Researcher: The target is the TfoX N-terminal domain-containing protein.

Target sequence: MTHPELQNLRALFTGDPDVQPSMMFGSACLKVRGKVFTAFHAGFMVFKLPPDAHAGALALEGARRWNPSGRRVLREWVAVPEEQHAHFQELALAAARFVGSSLRRKNNV

Starting minibinder sequence: SREEERERQRAIRLIRAYQEDWDANGVGPGLSKAVMRAVIGVFEEVLRNQPFYLRLIEEDKDGVDNYEEFEAFLTLLEFKLQQQ

Modelled complex:
């Protein structure tokens, strides 16, 4: 079962064979070459973001650092509430670029 | 079942113990990929009678290449174990 906002984000990447829908511990997500960059979790879209985009996303009303266990904050991730859906496309693109570029190495062509 | 609950609670306790040890000793970022994979294997053994969790581990373990990803993996596994 896929949340509508995640379906909208999936459509954004239709032309990119490296981006695939998948599951992250039972939550619907998108992966770029096997690495999760966004998911829908507990009423939030969560994004793995580089520092500048992370700070910008965290400033959105209702956004918070992602702490799925209640015990440990995941440093590179921001949880953005569904109400902020107008920002999701730009955040997903930043997340895909961040996670995708970290997978590219100088010697890996 | 009561055995399944014991397995889940054992897994949760191990996650917390590993993370506390790494935090206290500052060794987490220095863990090799081989050690991280061995630790994931510990959880496959602890949860060997619960196909639901084994499937979650199998789906997500290949995304673990560095300590930041390993920390997230264990935190998300703990989250799922606490839900049931």
């Amino acid at each position: 079962m896929t949340h509508p906002e995640l379906q909208n984000l999936r459509a954004l990447f239709t032309g990119d064979p490296d981006v695939q829908p998948s599951m992250m511990f039972g939550s619907a997500c998108l992966k770029v070459r096997g690495k999760v960059f966004t998911a829908f979790h507990a009423g939030f879209m969560v994004f793995k973001l580089p520092p500048d985009a992370h700070a910008g996303a965290l400033a959105l009303e209702g956004a918070r650092r992602w702490n799925p266990s209640g015990r440990r904050v995941l440093r590179e991730w921001v949880a953005v509430p569904e109400e902020q859906h107008a920002h999701f496309q730009e955040l997903a693109l930043a997340a895909a670029r961040f996670v995708g570029s970290s997978l590219r190495r100088k010697n890996n062509v | 079942s009561r055995e399944e609950e014991r397995e889940r609670q054992r897994a949760i306790r191990l996650i917390r113990a590993y993370q506390e040890d790494w935090d206290a000793n500052g060794v987490g970022p220095g863990l090799s990929k081989a050690v991280m994979r061995a630790v994931i294997g510990v959880f496959e053994e602890v949860l060997r009678n619960q196909p639901f969790y084994l499937r979650l581990i199998e789906e997500d373990k290949d995304g673990v290449d560095n300590y930041e990803e390993f920390e997230a993996f264990l935190t998300l596994l703990e989250f799922k174990l606490q839900q049931q």

Modeller: All structures and outcomes here are model predictions, untested by experiment.

Researcher: How does the binder fare with E71K/L77I, both in helix 4?

Modeller: That variant scores far below the starting design, and no reliable bound arrangement emerges. Binder E71 formed a salt bridge with target R72, and binder L77 rested against target F25. Lysine may repel the arginine, and isoleucine's branch near the backbone may fit poorly, but their effects can't be separated. The start remains the working design.

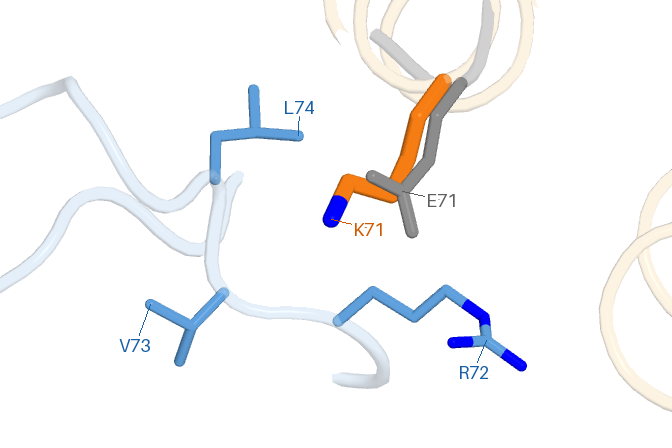
E71K near target R72, V73 and L74, with the old side chain gray, the new one orange and target residues blue. These views use one predicted model apiece and draw its polar contacts as dashes; the text goes by what most predictions agree on, which may be fewer bonds.

Researcher: What about E59L, in helix 3?

Modeller: It scores far below the working design. The glutamate only grazed target M23 and K31, and leucine finds no lasting partner. Elsewhere, binder Q19 loses its hydrogen bond to target R71. A negative charge near K31 may be useful, though such faint contacts hardly explain so large a drop.

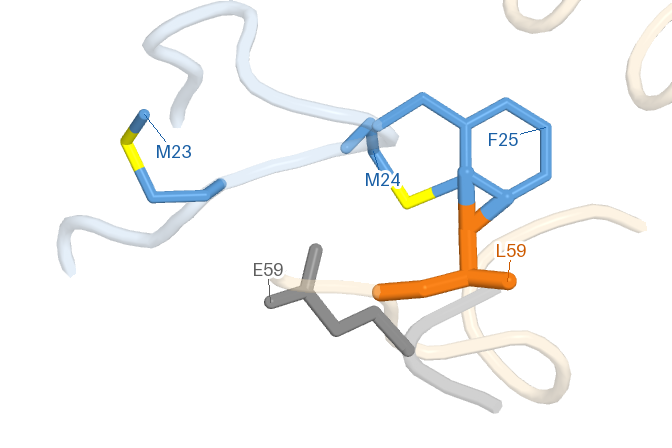
E59L with target M23, M24 and F25.

Researcher: And L56V, in the same helix?

Modeller: This also scores far below the working design. Leucine lay against the ring of target F25, which the shorter valine apparently cannot reach. The binder shifts, gaining salt bridges to target R71 and K48 while binder G63 and E69 lose contacts with target K35. The new charge pairs don't seem to make up for what is lost.

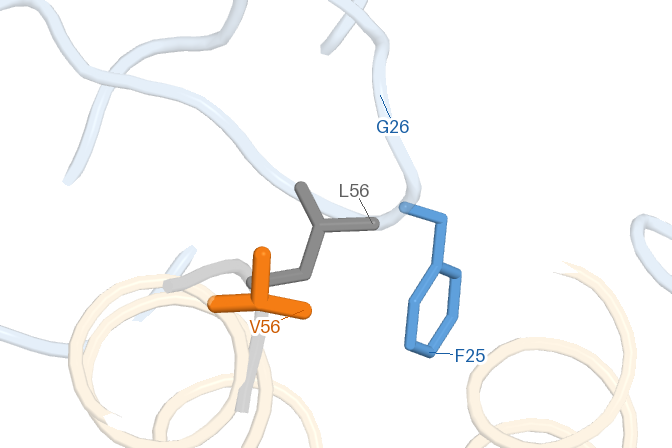
L56V beside target F25 and G26.

Researcher: What does E71Y do in helix 4?

Modeller: The variant scores below the working design. Tyrosine still lies against target R72, but offers a neutral hydrogen bond where glutamate made a salt bridge. That suggests the arginine is better served by an opposite charge.

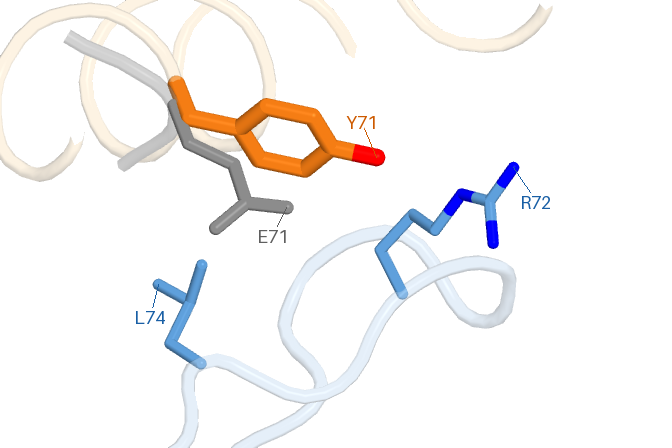
E71Y with target R72 and L74.

Researcher: How about F73V, two residues along?

Modeller: It scores below the working design too. Valine touches target F25 as phenylalanine did, but the binder settles differently, and its helix 1 rearranges its contacts with target R71 and R72. The larger aromatic side chain may help hold the binder in position against F25.

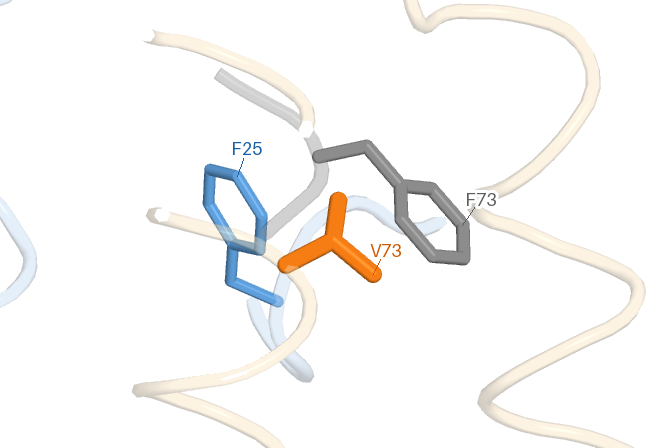
F73V next to target F25.

Researcher: What happens with R16E, in helix 1?

Modeller: The score falls far below that of the working design. Binder R16 lay against target R71, so replacing it with an opposite charge might look attractive. Yet the glutamate only brushes target R72, the binder moves, and binder Q19 loses its hydrogen bond to R71. Arginines can stack their flat ends despite their like charges, and this pair's contact may be worth more than the repulsion costs.

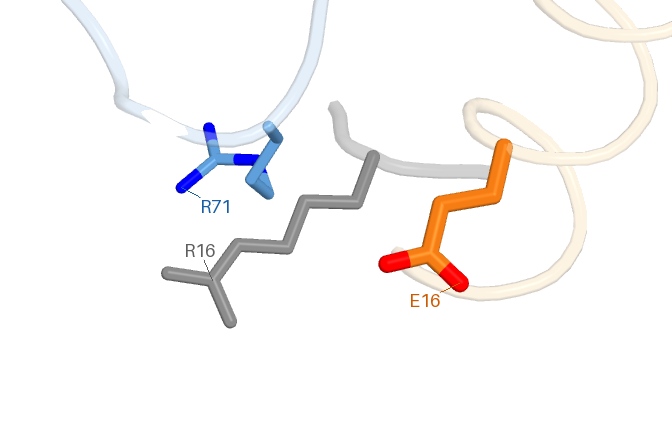
R16E near target R71, with the old binder laid onto the new pose.

Researcher: And A24S, also in helix 1?

Modeller: This one scores above the working design. Neither alanine nor serine makes lasting contact with the target, although a salt bridge appears elsewhere, between binder E69 and target K48. Any benefit of the added hydroxyl is presumably indirect, and the contacts don't show how it arises. A24S joins the working design.

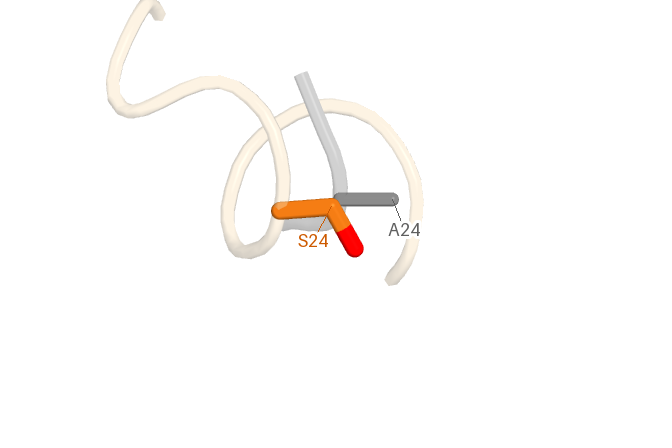
A24S, with no target residue close enough to be drawn.

Researcher: What comes of D65M, in the loop before helix 4?

Modeller: It scores far below the new working design. Aspartate made a salt bridge with target K35, and with methionine the complex can no longer be predicted with confidence. An uncharged side chain cannot replace that pairing, and the loop may also depend on aspartate for its shape.

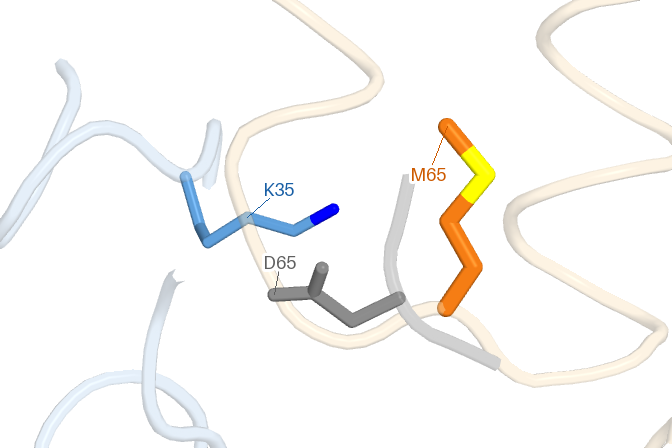
D65M beside target K35.

Researcher: How does E20D do, back in helix 1?

Modeller: The variant scores above the working design. Glutamate had no regular partner, whereas aspartate forms a salt bridge with target R71, so the shorter side chain perhaps places the same charge better. Binder Q82 also gains a hydrogen bond to the backbone of target S69. Meanwhile, binder E69 loses its bridge to target K48, and binder K80 its hydrogen bond to the backbone of target F25. E20D is kept alongside A24S.

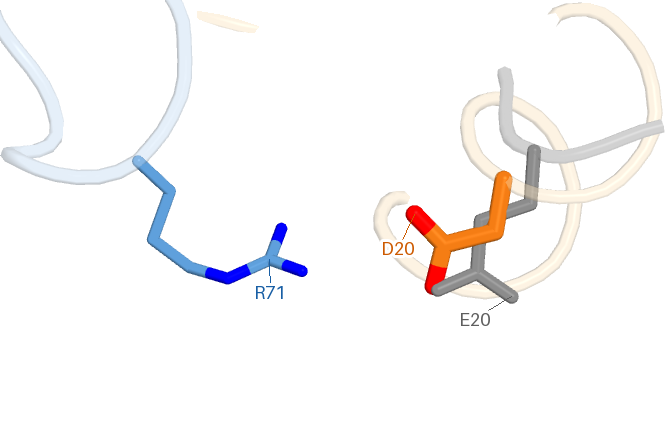
E20D with target R71.

Researcher: What about T75S/F79Y, in helix 4?

Modeller: Together they score above the working design. Threonine touched target P68 and L74, and the smaller serine keeps only L74. Tyrosine sits against target H41 and P68 just as phenylalanine did. Binder L76 now reaches H41 too, and binder Q19 hydrogen-bonds to target R71, while binder Q82 lets go of target S69. The helix may be seated more snugly, but neither mutation can be credited alone. Both are carried forward.

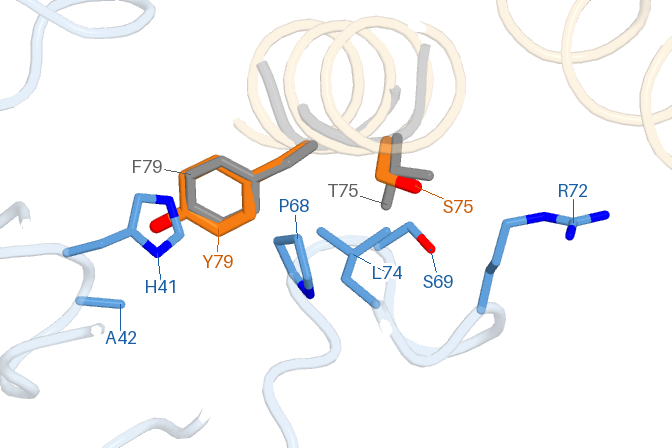
T75S/F79Y among target H41, A42, P68, S69, R72 and L74.

Researcher: And E69Q, near the beginning of that helix?

Modeller: That scores far below the updated working design. Glutamine is about the size of glutamate and still lies against target K35, but the salt bridge is gone. Binder A72 also loses touch with target L74. With the shape so little changed, the missing charge is the likely cause, which fits the result for D65M at the same lysine.

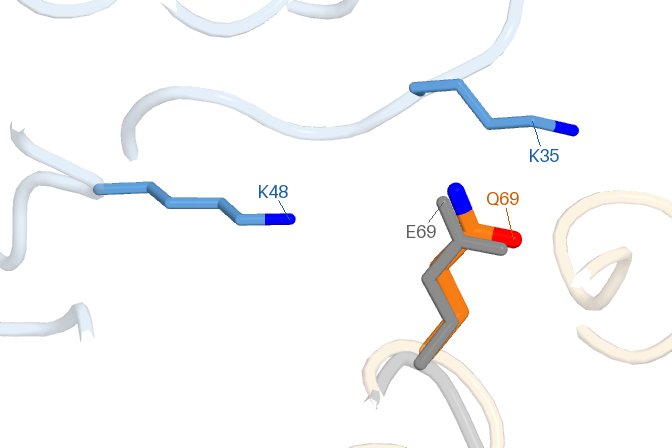
E69Q with target K35 and K48.

Researcher: What does K80E do, toward the helix's other end?

Modeller: It scores below the working design. Both side chains lie against target F25, so the contacts offer no clear explanation. Lysine's longer hydrocarbon stretch or its positive charge may be better suited to an aromatic ring.

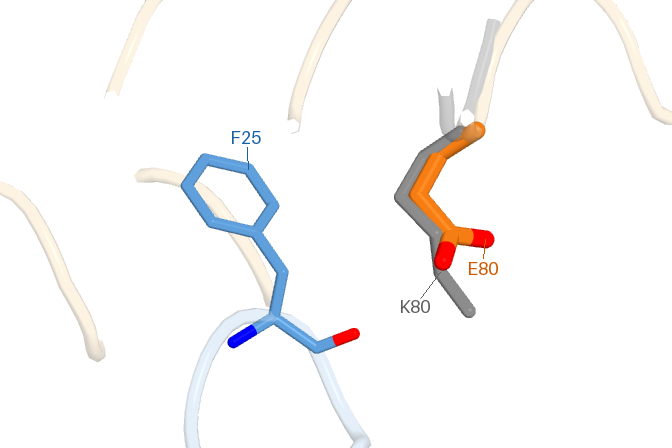
K80E beside target F25.

Researcher: How does L77Q fare, one helical turn earlier?

Modeller: It leaves the binder scoring far below the working design, with no dependable placement on the target. Leucine was one of the nonpolar side chains around target F25. A polar amide probably suits that environment poorly, and it could also disturb the binder's own packing.

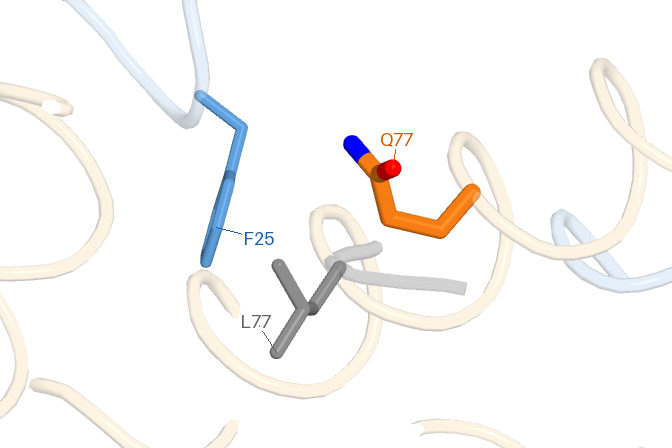
L77Q near target F25, with the variant laid onto the earlier design's pose.

Researcher: And L56Q, in helix 3?

Modeller: This variant scores below the working design. Unlike valine, glutamine keeps leucine's contact with target F25, and it adds a hydrogen bond to the backbone of target G26. Binder S75, however, loses contact with target L74. The extra bond apparently doesn't repay the cost of putting a polar group beside the ring.

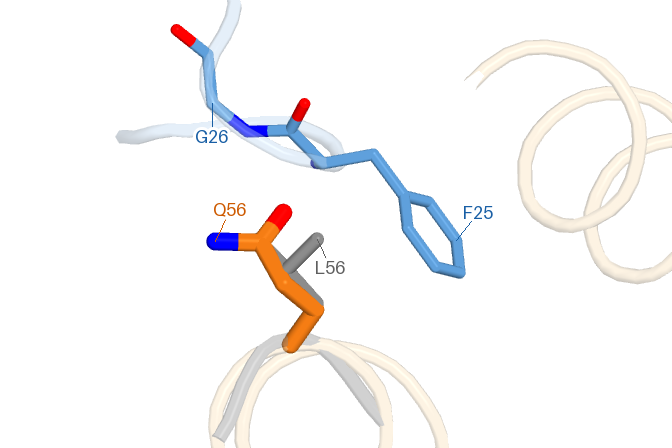
L56Q with target F25 and G26.

Researcher: What about Y79L, in helix 4?

Modeller: Leucine scores below tyrosine here. It still touches target H41 and P68, but other contacts change: binder E71 picks up target L74, binder S75 loses it, and binder D60 loses target M24. A flat aromatic ring probably matches the histidine and proline rings better. This doesn't tell us whether tyrosine's hydroxyl matters.

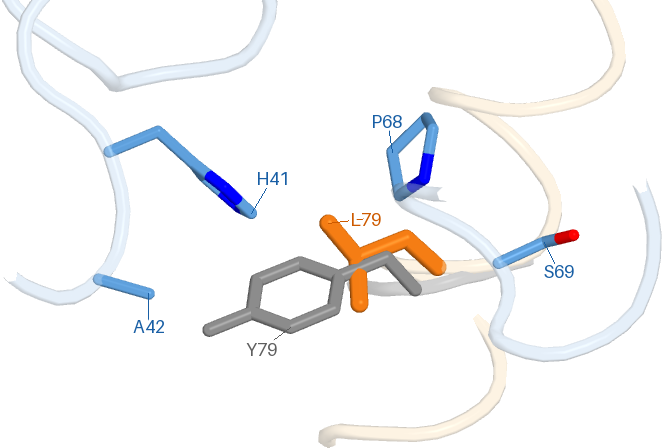
Y79L among target H41, A42, P68 and S69.

Researcher: What happens with R16W, in helix 1?

Modeller: The variant scores far below the working design, and its position on the target becomes uncertain. Tryptophan could in principle stack on target R71 without arginine's repulsion, but nothing here supports that. Taken with R16E, it suggests that this position depends on arginine's reach and flexibility, or on its role within the binder.

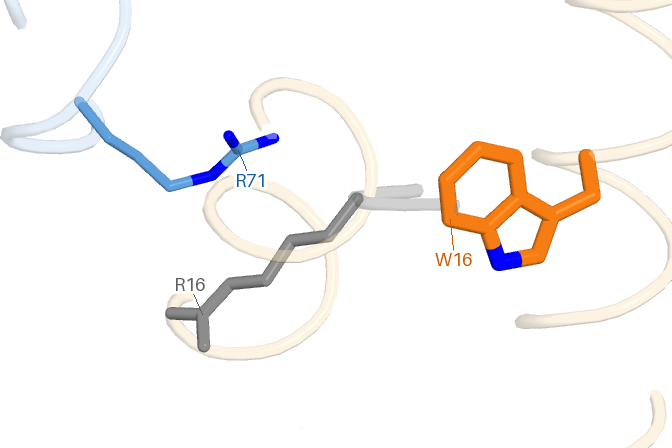
R16W near target R71, with the variant laid onto the earlier design's pose.

Researcher: How about S75G/K80L, in helix 4?

Modeller: The pair scores far below the working design. Serine touched target L74, while glycine merely skims target P68 and S69. Leucine retains lysine's contact with target F25. Glycine removes a side chain and tends to destabilize helices, making it a plausible cause, but the leucine could contribute as well.

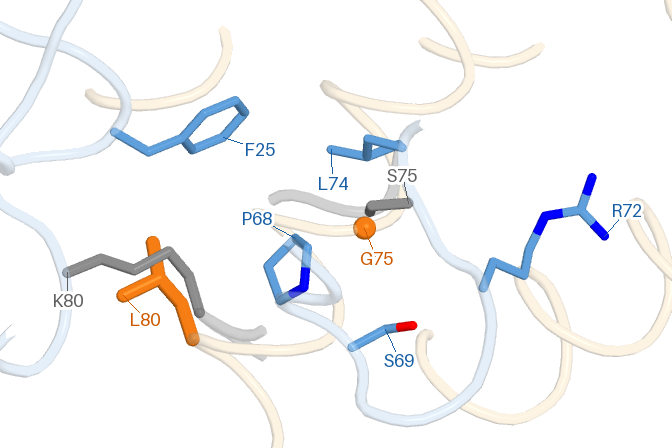
S75G/K80L with target F25, P68, S69, R72 and L74.

Researcher: And L56K, in helix 3?

Modeller: It scores far below the working design. Lysine reaches target F25 as leucine did, but binder D60 loses target M24, and binder E68 moves away from target E76. Across the substitutions at binder position 56, valine seems too short, and glutamine and lysine too polar. Leucine offers both reach and a nonpolar tip.

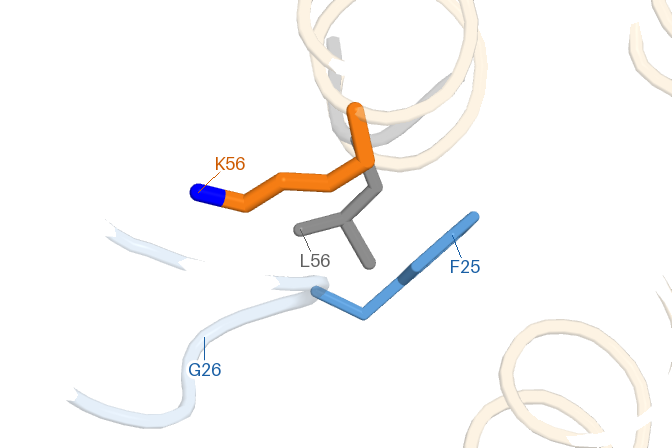
L56K beside target F25 and G26.

Researcher: What does L76E/E78Q do in helix 4?

Modeller: That variant scores far below the working design and yields no trustworthy complex. Binder L76 nestled among target M24, F25, H41, W66 and P68, while binder E78 lay against target S69 and made a salt bridge with target R71. One mutation puts a charge into a largely nonpolar pocket, and the other removes a charge pair. Either could be responsible.

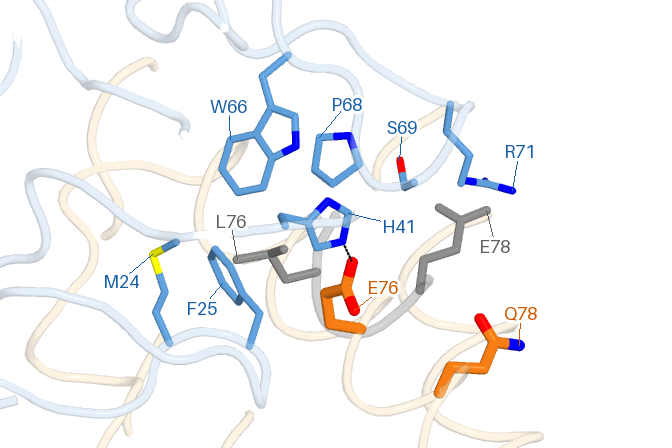
L76E/E78Q among target M24, F25, H41, W66, P68, S69 and R71.

Researcher: Which design comes out best overall?

Modeller: The working design carrying E20D/A24S/T75S/F79Y. It scores far above the start, and its interface is predicted with confidence. The salt bridge from binder D20 to target R71 is not among its steady contacts, so that explanation for E20D stays tentative.

Final sequence: SREEERERQRAIRLIRAYQDDWDSNGVGPGLSKAVMRAVIGVFEEVLRNQPFYLRLIEEDKDGVDNYEEFEAFLSLLEYKLQQQ

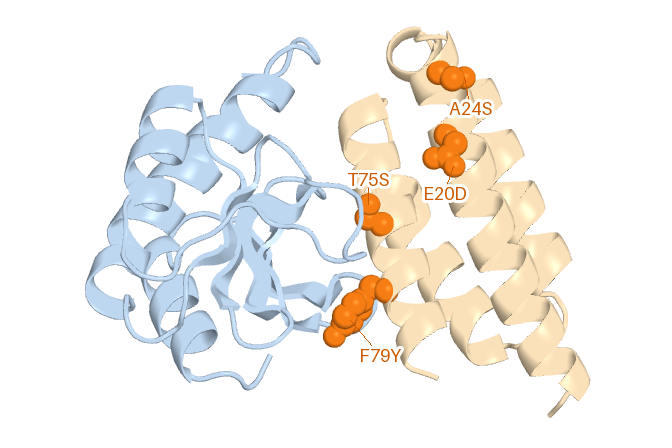
The whole final complex, with the target pale blue, the binder pale orange and the side chains that differ from the start as orange spheres.

Researcher: So what does this target want from a binder?

Modeller: The predictions favor a nonpolar center built around target F25, with leucines at binder positions 56 and 77 and phenylalanine at 73. Binder D60 hydrogen-bonds to the backbone of F25, and binder K80 lies against that residue too. Binder L76 fills the neighboring pocket, although it was never changed alone. Against target H41 and P68, an aromatic ring at binder position 79 is preferred to leucine, and the small binder residues A72 and S75 meet target L74.

Around that center, the predictions favor acidic partners for the target's basic residues: binder D65 and E69 for K35, binder D23 and E71 for R72, and binder E78 for R71. Binder R16 is an exception worth keeping beside target R71, where binder Q19 also hydrogen-bonds. Binder E59 is best retained despite its faint contacts.

They argue against shrinking the hydrophobic side chains around F25, making them polar, or neutralizing the acids that pair with K35 and R72. The gains come from conservative mutations that leave those features intact.